# Variants of a minibinder against a DUF995 domain-containing protein

The target is a DUF995 domain-containing protein from Alphaproteobacteria.

Target sequence: MFHRISATLLLAVMAGPVMAQTLATGAEITAAISDNTVQGSMTASGAYTEFYAADGTIKGDGYTGTWTVEGDTMCFSYGEAPDCWNVRIDGEAVTWVQDGADGGTGTIVAGNPNNF

Starting binder sequence: QETEMQRQLRELIERARDVLEKVFAKHDYDDLPDDVQAQVDALEALVERYEAGKAKPSDMRSLGYAIRTLASVA

All structures and binding effects here, however plausible, are computed rather than measured.

(1) The starting binder is the first template. Its M5 touches target Y78 and E80, its L12 target G62 and Y63, and its Y65 target A47 and Y48. Does M5V/L12Y/Y65F help or harm binding? Prediction: It harms binding greatly. The binder cannot be placed reliably, and no single mutation can be blamed.

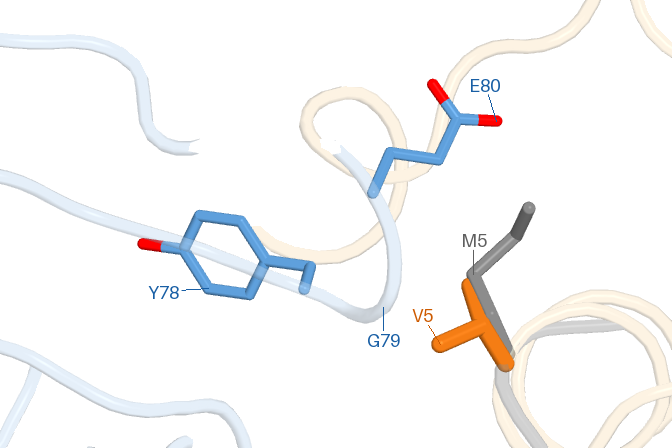
M5V overlaid on the template pose, with the old side chain gray, the new one orange and target Y78, G79 and E80 blue. These views use one predicted model apiece and draw its polar contacts as dashes; the discussion ignores those that don't recur across predictions.

(2) Binder R61 lies against target Y48, E50, Y63 and Y78, and binder Y65 against target A47 and Y48. Binder R68 salt-bridges target D61, hydrogen-bonds to N114 and touches F116. Should R61K/Y65S/R68Q go into affinity maturation? Prediction: No; it seems to undermine binding. Its placement is uncertain, but losing an aromatic ring and a salt bridge together may contribute.

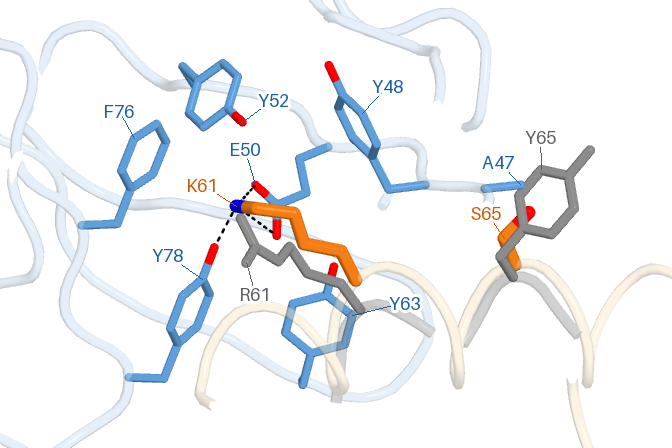
R61K and Y65S near target A47, Y48, E50, Y63 and Y78.

(3) R61P alone replaces the arginine lying on target Y48, E50, Y63 and Y78. Does this design show enhanced affinity over the template? Prediction: Yes, enhanced, and it becomes the template. Proline keeps all those partners except Y48. Its compact, nonpolar ring may suit the tyrosines better than a long, charged chain.

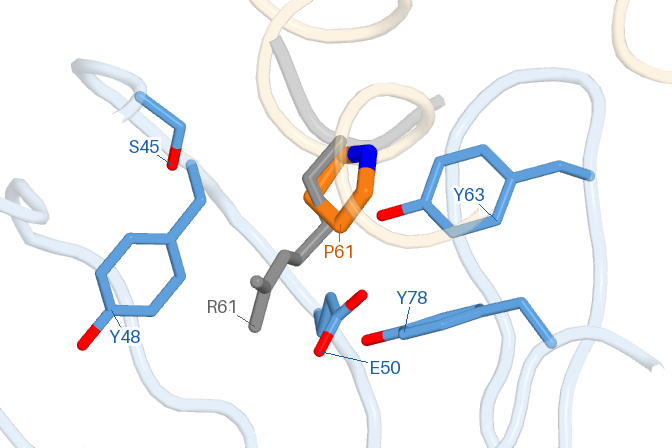
R61P with target S45, Y48, E50, Y63 and Y78.

(4) Binder S62 hydrogen-bonds to the backbone of target S45. Is S62P a help or a harm to binding? Prediction: A severe harm. No dependable complex emerges. Proline cannot donate that bond and may strain helix 3, costs this particular template perhaps cannot absorb.

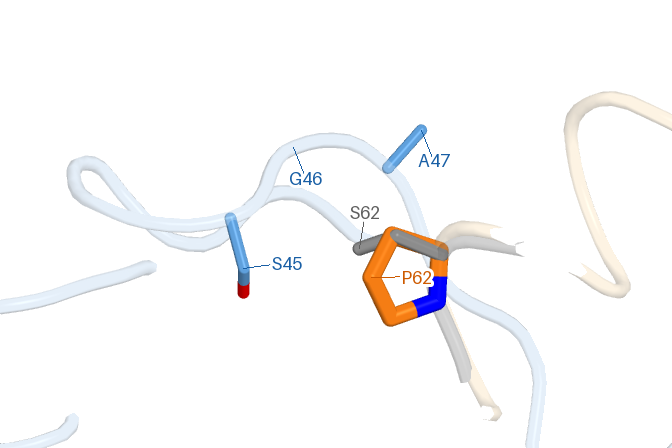
S62P overlaid on the template pose, beside target S45, G46 and A47.

(5) Binder R68 pairs with target D61 and hydrogen-bonds to N114. Should R68D be carried forward? Prediction: No; it appears to weaken binding sharply. The geometry is unresolved, but aspartate beside target D61 would probably turn attraction into repulsion.

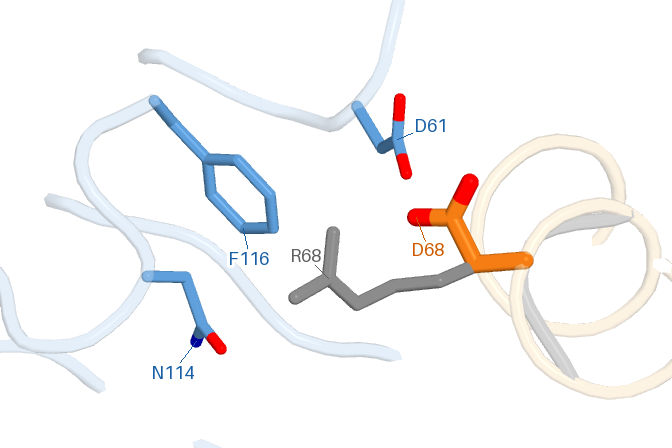
R68D overlaid on the template pose, beside target D61, N114 and F116.

(6) Binder M60 rests against target Y63 and Y78. Does M60Y raise affinity above the template's? Prediction: No, affinity is much diminished. The model settles on no clear arrangement. A broad, rigid ring may not fit where flexible methionine does.

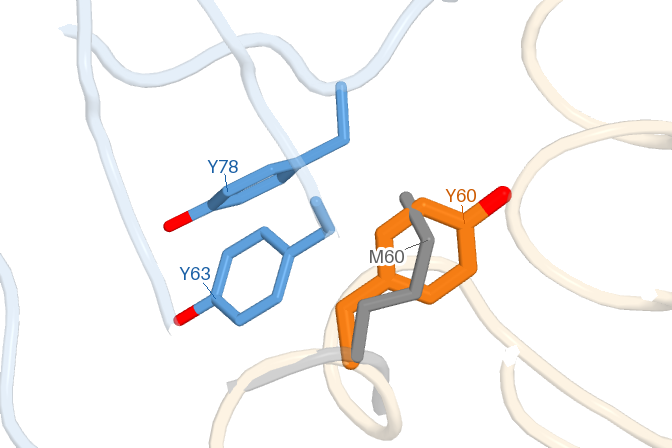
M60Y with target Y63 and Y78.

(7) Binder Y65 covers target A47 and Y48. Does Y65Q help or hurt binding? Prediction: It hurts badly. New contacts cannot be assigned, but glutamine probably offers too little flat, nonpolar surface to cover this target strand.

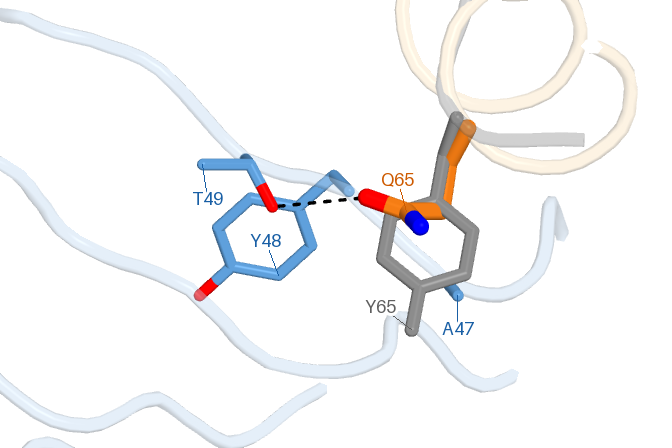
Y65Q with target A47, Y48 and T49.

(8) R68L removes the binder arginine that bonds to target D61 and N114. Does it belong in affinity maturation? Prediction: Yes; it seems to boost binding greatly, and this design becomes the template. Leucine only grazes target T49, D61, N114 and F116. However, binder R15 gains a hydrogen bond to the backbone of target D61, and binder Y65 reaches target T49. The smaller side chain may let these residues settle closer.

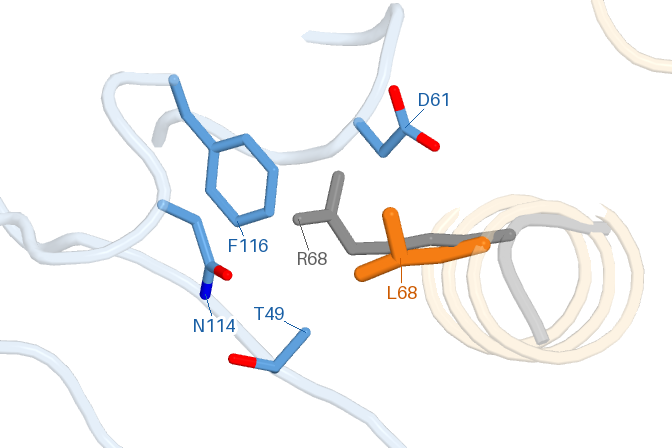
R68L with target T49, D61, N114 and F116.

(9) Binder P57 meets target Y78 and E80, binder G64 skims target D61 and Y63, and binder Y65 spans target A47, Y48 and T49. Does P57W/G64N/Y65L enhance affinity? Prediction: No, it lowers affinity steeply. No binding mode is trustworthy. Crowding at binder positions 57 or 64 and loss of the tyrosine ring are all possible causes.

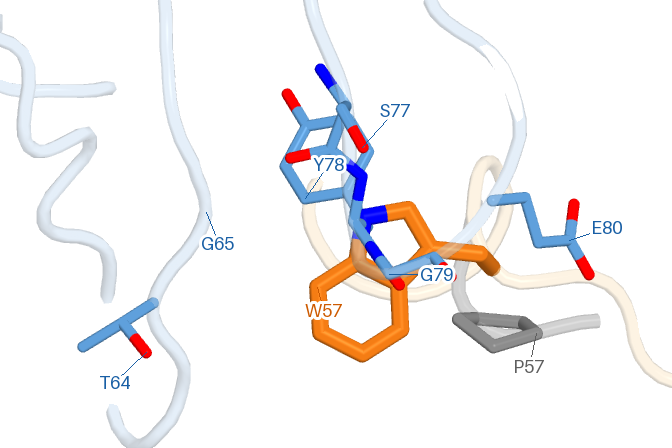
P57W overlaid on the template pose, near target S77, Y78, G79 and E80.

(10) Binder Q8 touches target Y63 and hydrogen-bonds to T64. Binder L12 touches target G62 and Y63, and binder P61 target E50, Y63 and Y78. Is Q8E/L12M/P61I good or bad for binding? Prediction: Very bad. The complex is poorly defined. Each mutation could disturb the fit around target Y63, but their effects cannot be separated.

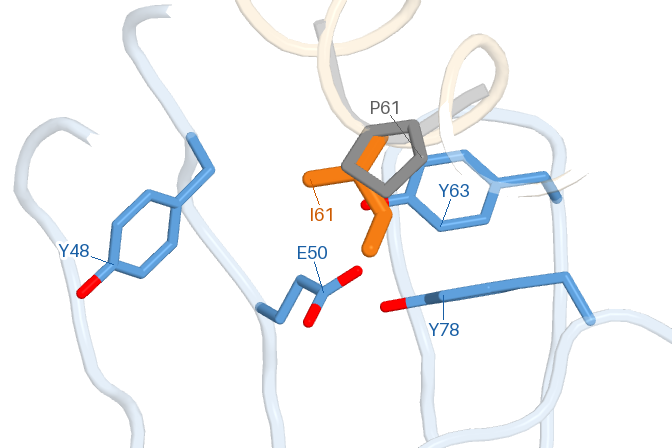
P61I overlaid on the template pose, near target Y48, E50, Y63 and Y78.

(11) In the template carrying L68, binder S62 still hydrogen-bonds to the backbone of target S45. Should S62P go forward in this setting? Prediction: Optional; binding seems unaffected, and the template keeps serine. Proline trades the bond for packing against target S45 and G46. Only R68L distinguishes this from design 4, so a better-seated interface may be what lets the binder tolerate proline.

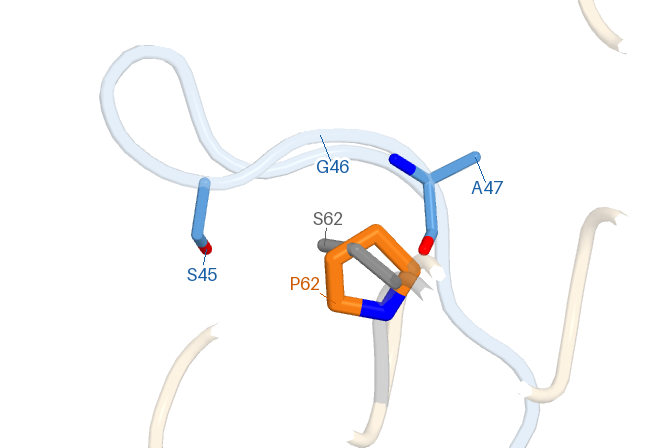
S62P with target S45, G46 and A47.

(12) Binder P57, early in helix 3, sits against target Y78 and E80. Does P57A give higher affinity than the template? Prediction: Yes, higher, making this the new template. Alanine keeps both contacts and adds a backbone hydrogen bond to target E80, probably through the amide hydrogen that proline lacks. Binder M5 and L68 gain packing against target E80 and D61 respectively, while binder Q8 loses its bond to the side chain of target T64.

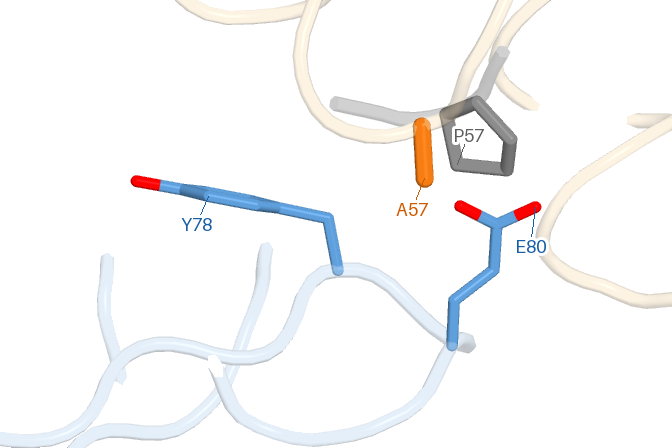
P57A with target Y78 and E80.

(13) Binder M60 now touches target Y63, binder S62 bonds to the backbone of target S45, and binder L68 contacts target D61 and F116. Does M60L/S62P/L68F help or harm binding? Prediction: It helps, and all three mutations enter the template. L60 reaches target Y63 and Y78, P62 lies against target S45 and G46, and F68 covers target D61, N114 and F116. Binder A57 loses its contact with target Y78. Broader packing may explain the gain, though no one mutation can take the credit.

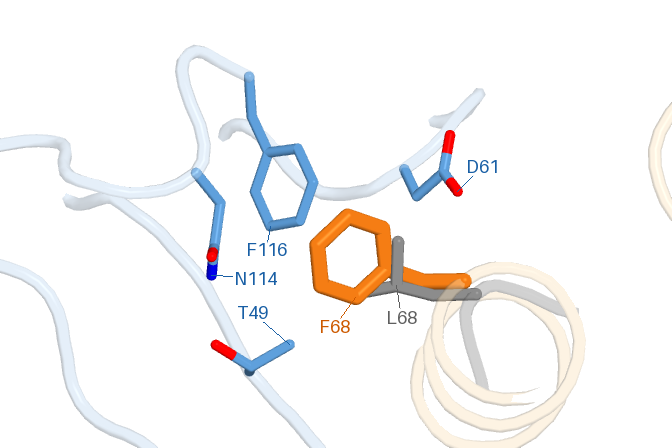
L68F with target T49, D61, N114 and F116.

(14) Binder P62 rests on target S45 and G46. Should P62W enter affinity maturation? Prediction: No; it seems to undermine binding severely. Tryptophan touches the same residues, so the contacts do not explain the loss.

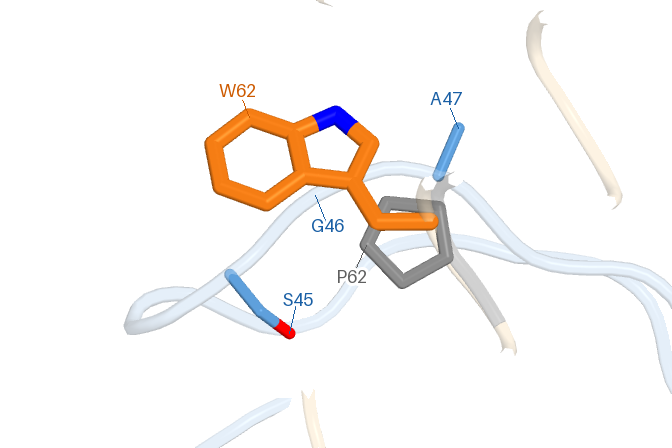
P62W with target S45, G46 and A47.

(15) Binder R15, on helix 1, holds target D61 through a salt bridge and a hydrogen bond to its backbone. Is affinity enhanced by R15L? Prediction: No, greatly diminished. The binder's position becomes uncertain, plausibly because leucine can supply neither interaction.

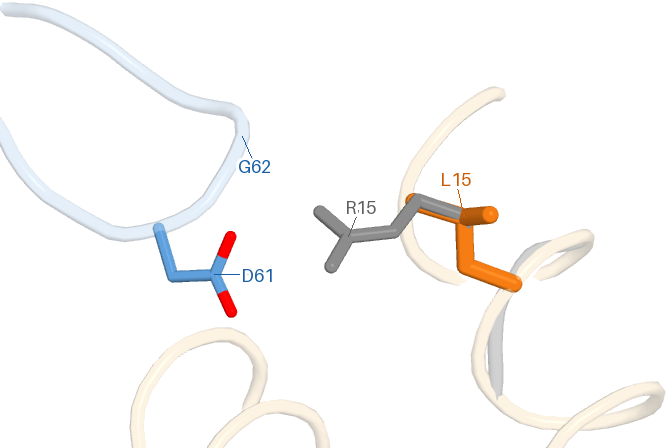
R15L overlaid on the template pose, beside target D61 and G62.

(16) R15Y replaces the same binder arginine paired with target D61. Does it aid or impair binding? Prediction: It impairs binding heavily. No reliable interface is modelled. Tyrosine can donate a hydrogen bond but is uncharged, suggesting that arginine's charge and reach matter here.

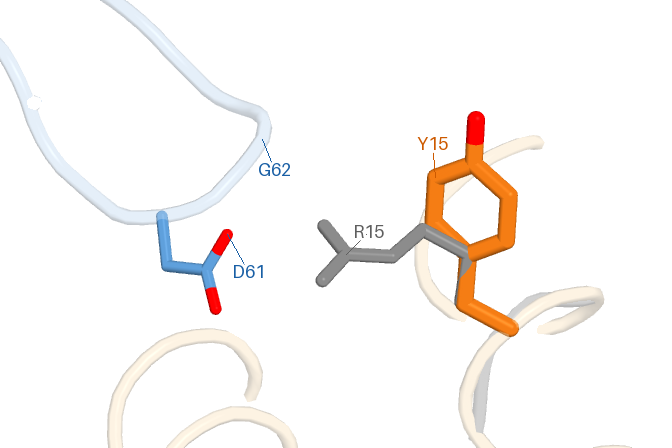
R15Y overlaid on the template pose, beside target D61 and G62.

(17) Binder F68 lies across target D61, N114 and F116. Is F68T worth carrying forward? Prediction: No; binding appears far weaker. Threonine hydrogen-bonds to target D61 but gives up the ring's packing. Binder R15 also loses its bond to that residue's backbone, and binder Y65 loses target T49. A small polar group apparently cannot replace nonpolar bulk here.

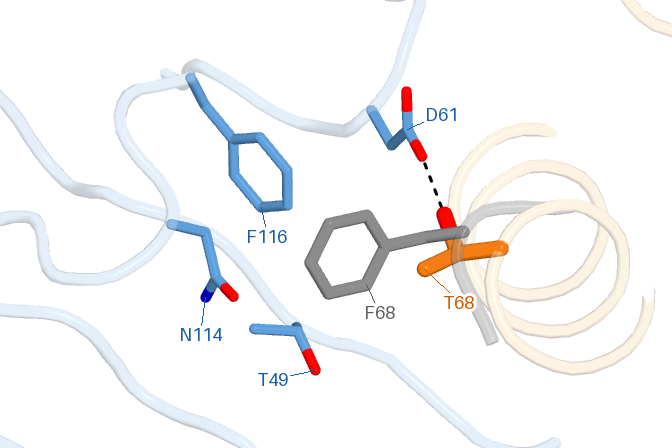
F68T with target T49, D61, N114 and F116.

The best overall is design 13, which carries P57A/M60L/R61P/S62P/R68F. It is predicted to bind far better than the start, with a confidently modelled interface.

Final sequence: QETEMQRQLRELIERARDVLEKVFAKHDYDDLPDDVQAQVDALEALVERYEAGKAKASDLPPLGYAIFTLASVA

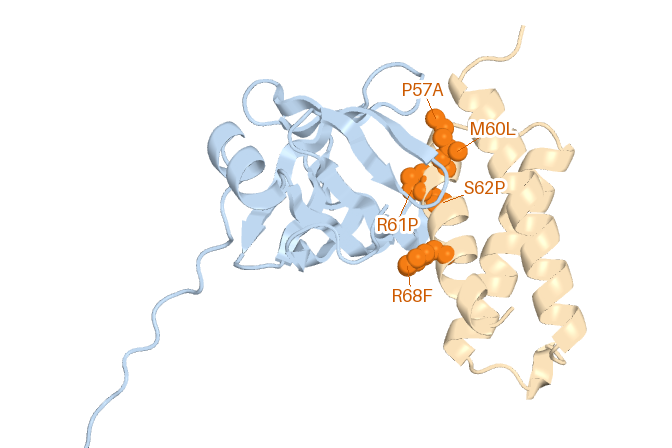
The final complex, with the target pale blue, the binder pale orange and side chains that differ from the start as orange spheres.

The predictions favor a binder that covers target Y63 and Y78 with modestly sized nonpolar side chains on helix 3, namely leucine at 60 and proline at 61, with alanine at 57 beside target E80. They also favor tyrosine at 65 over target A47 to T49, and leucine or phenylalanine at 68 near target F116. On helix 1, they favor arginine at 15 as the charged partner of target D61. Binder M5, Q8 and L12 complete the interface, but change only in combinations, so their individual needs remain unclear.

Position 62 accepts serine, or proline in the designs with a nonpolar residue at 68. The predictions disfavor tyrosine at 60, tryptophan at 62, glutamine at 65, aspartate or threonine at 68, and leucine or tyrosine at 15.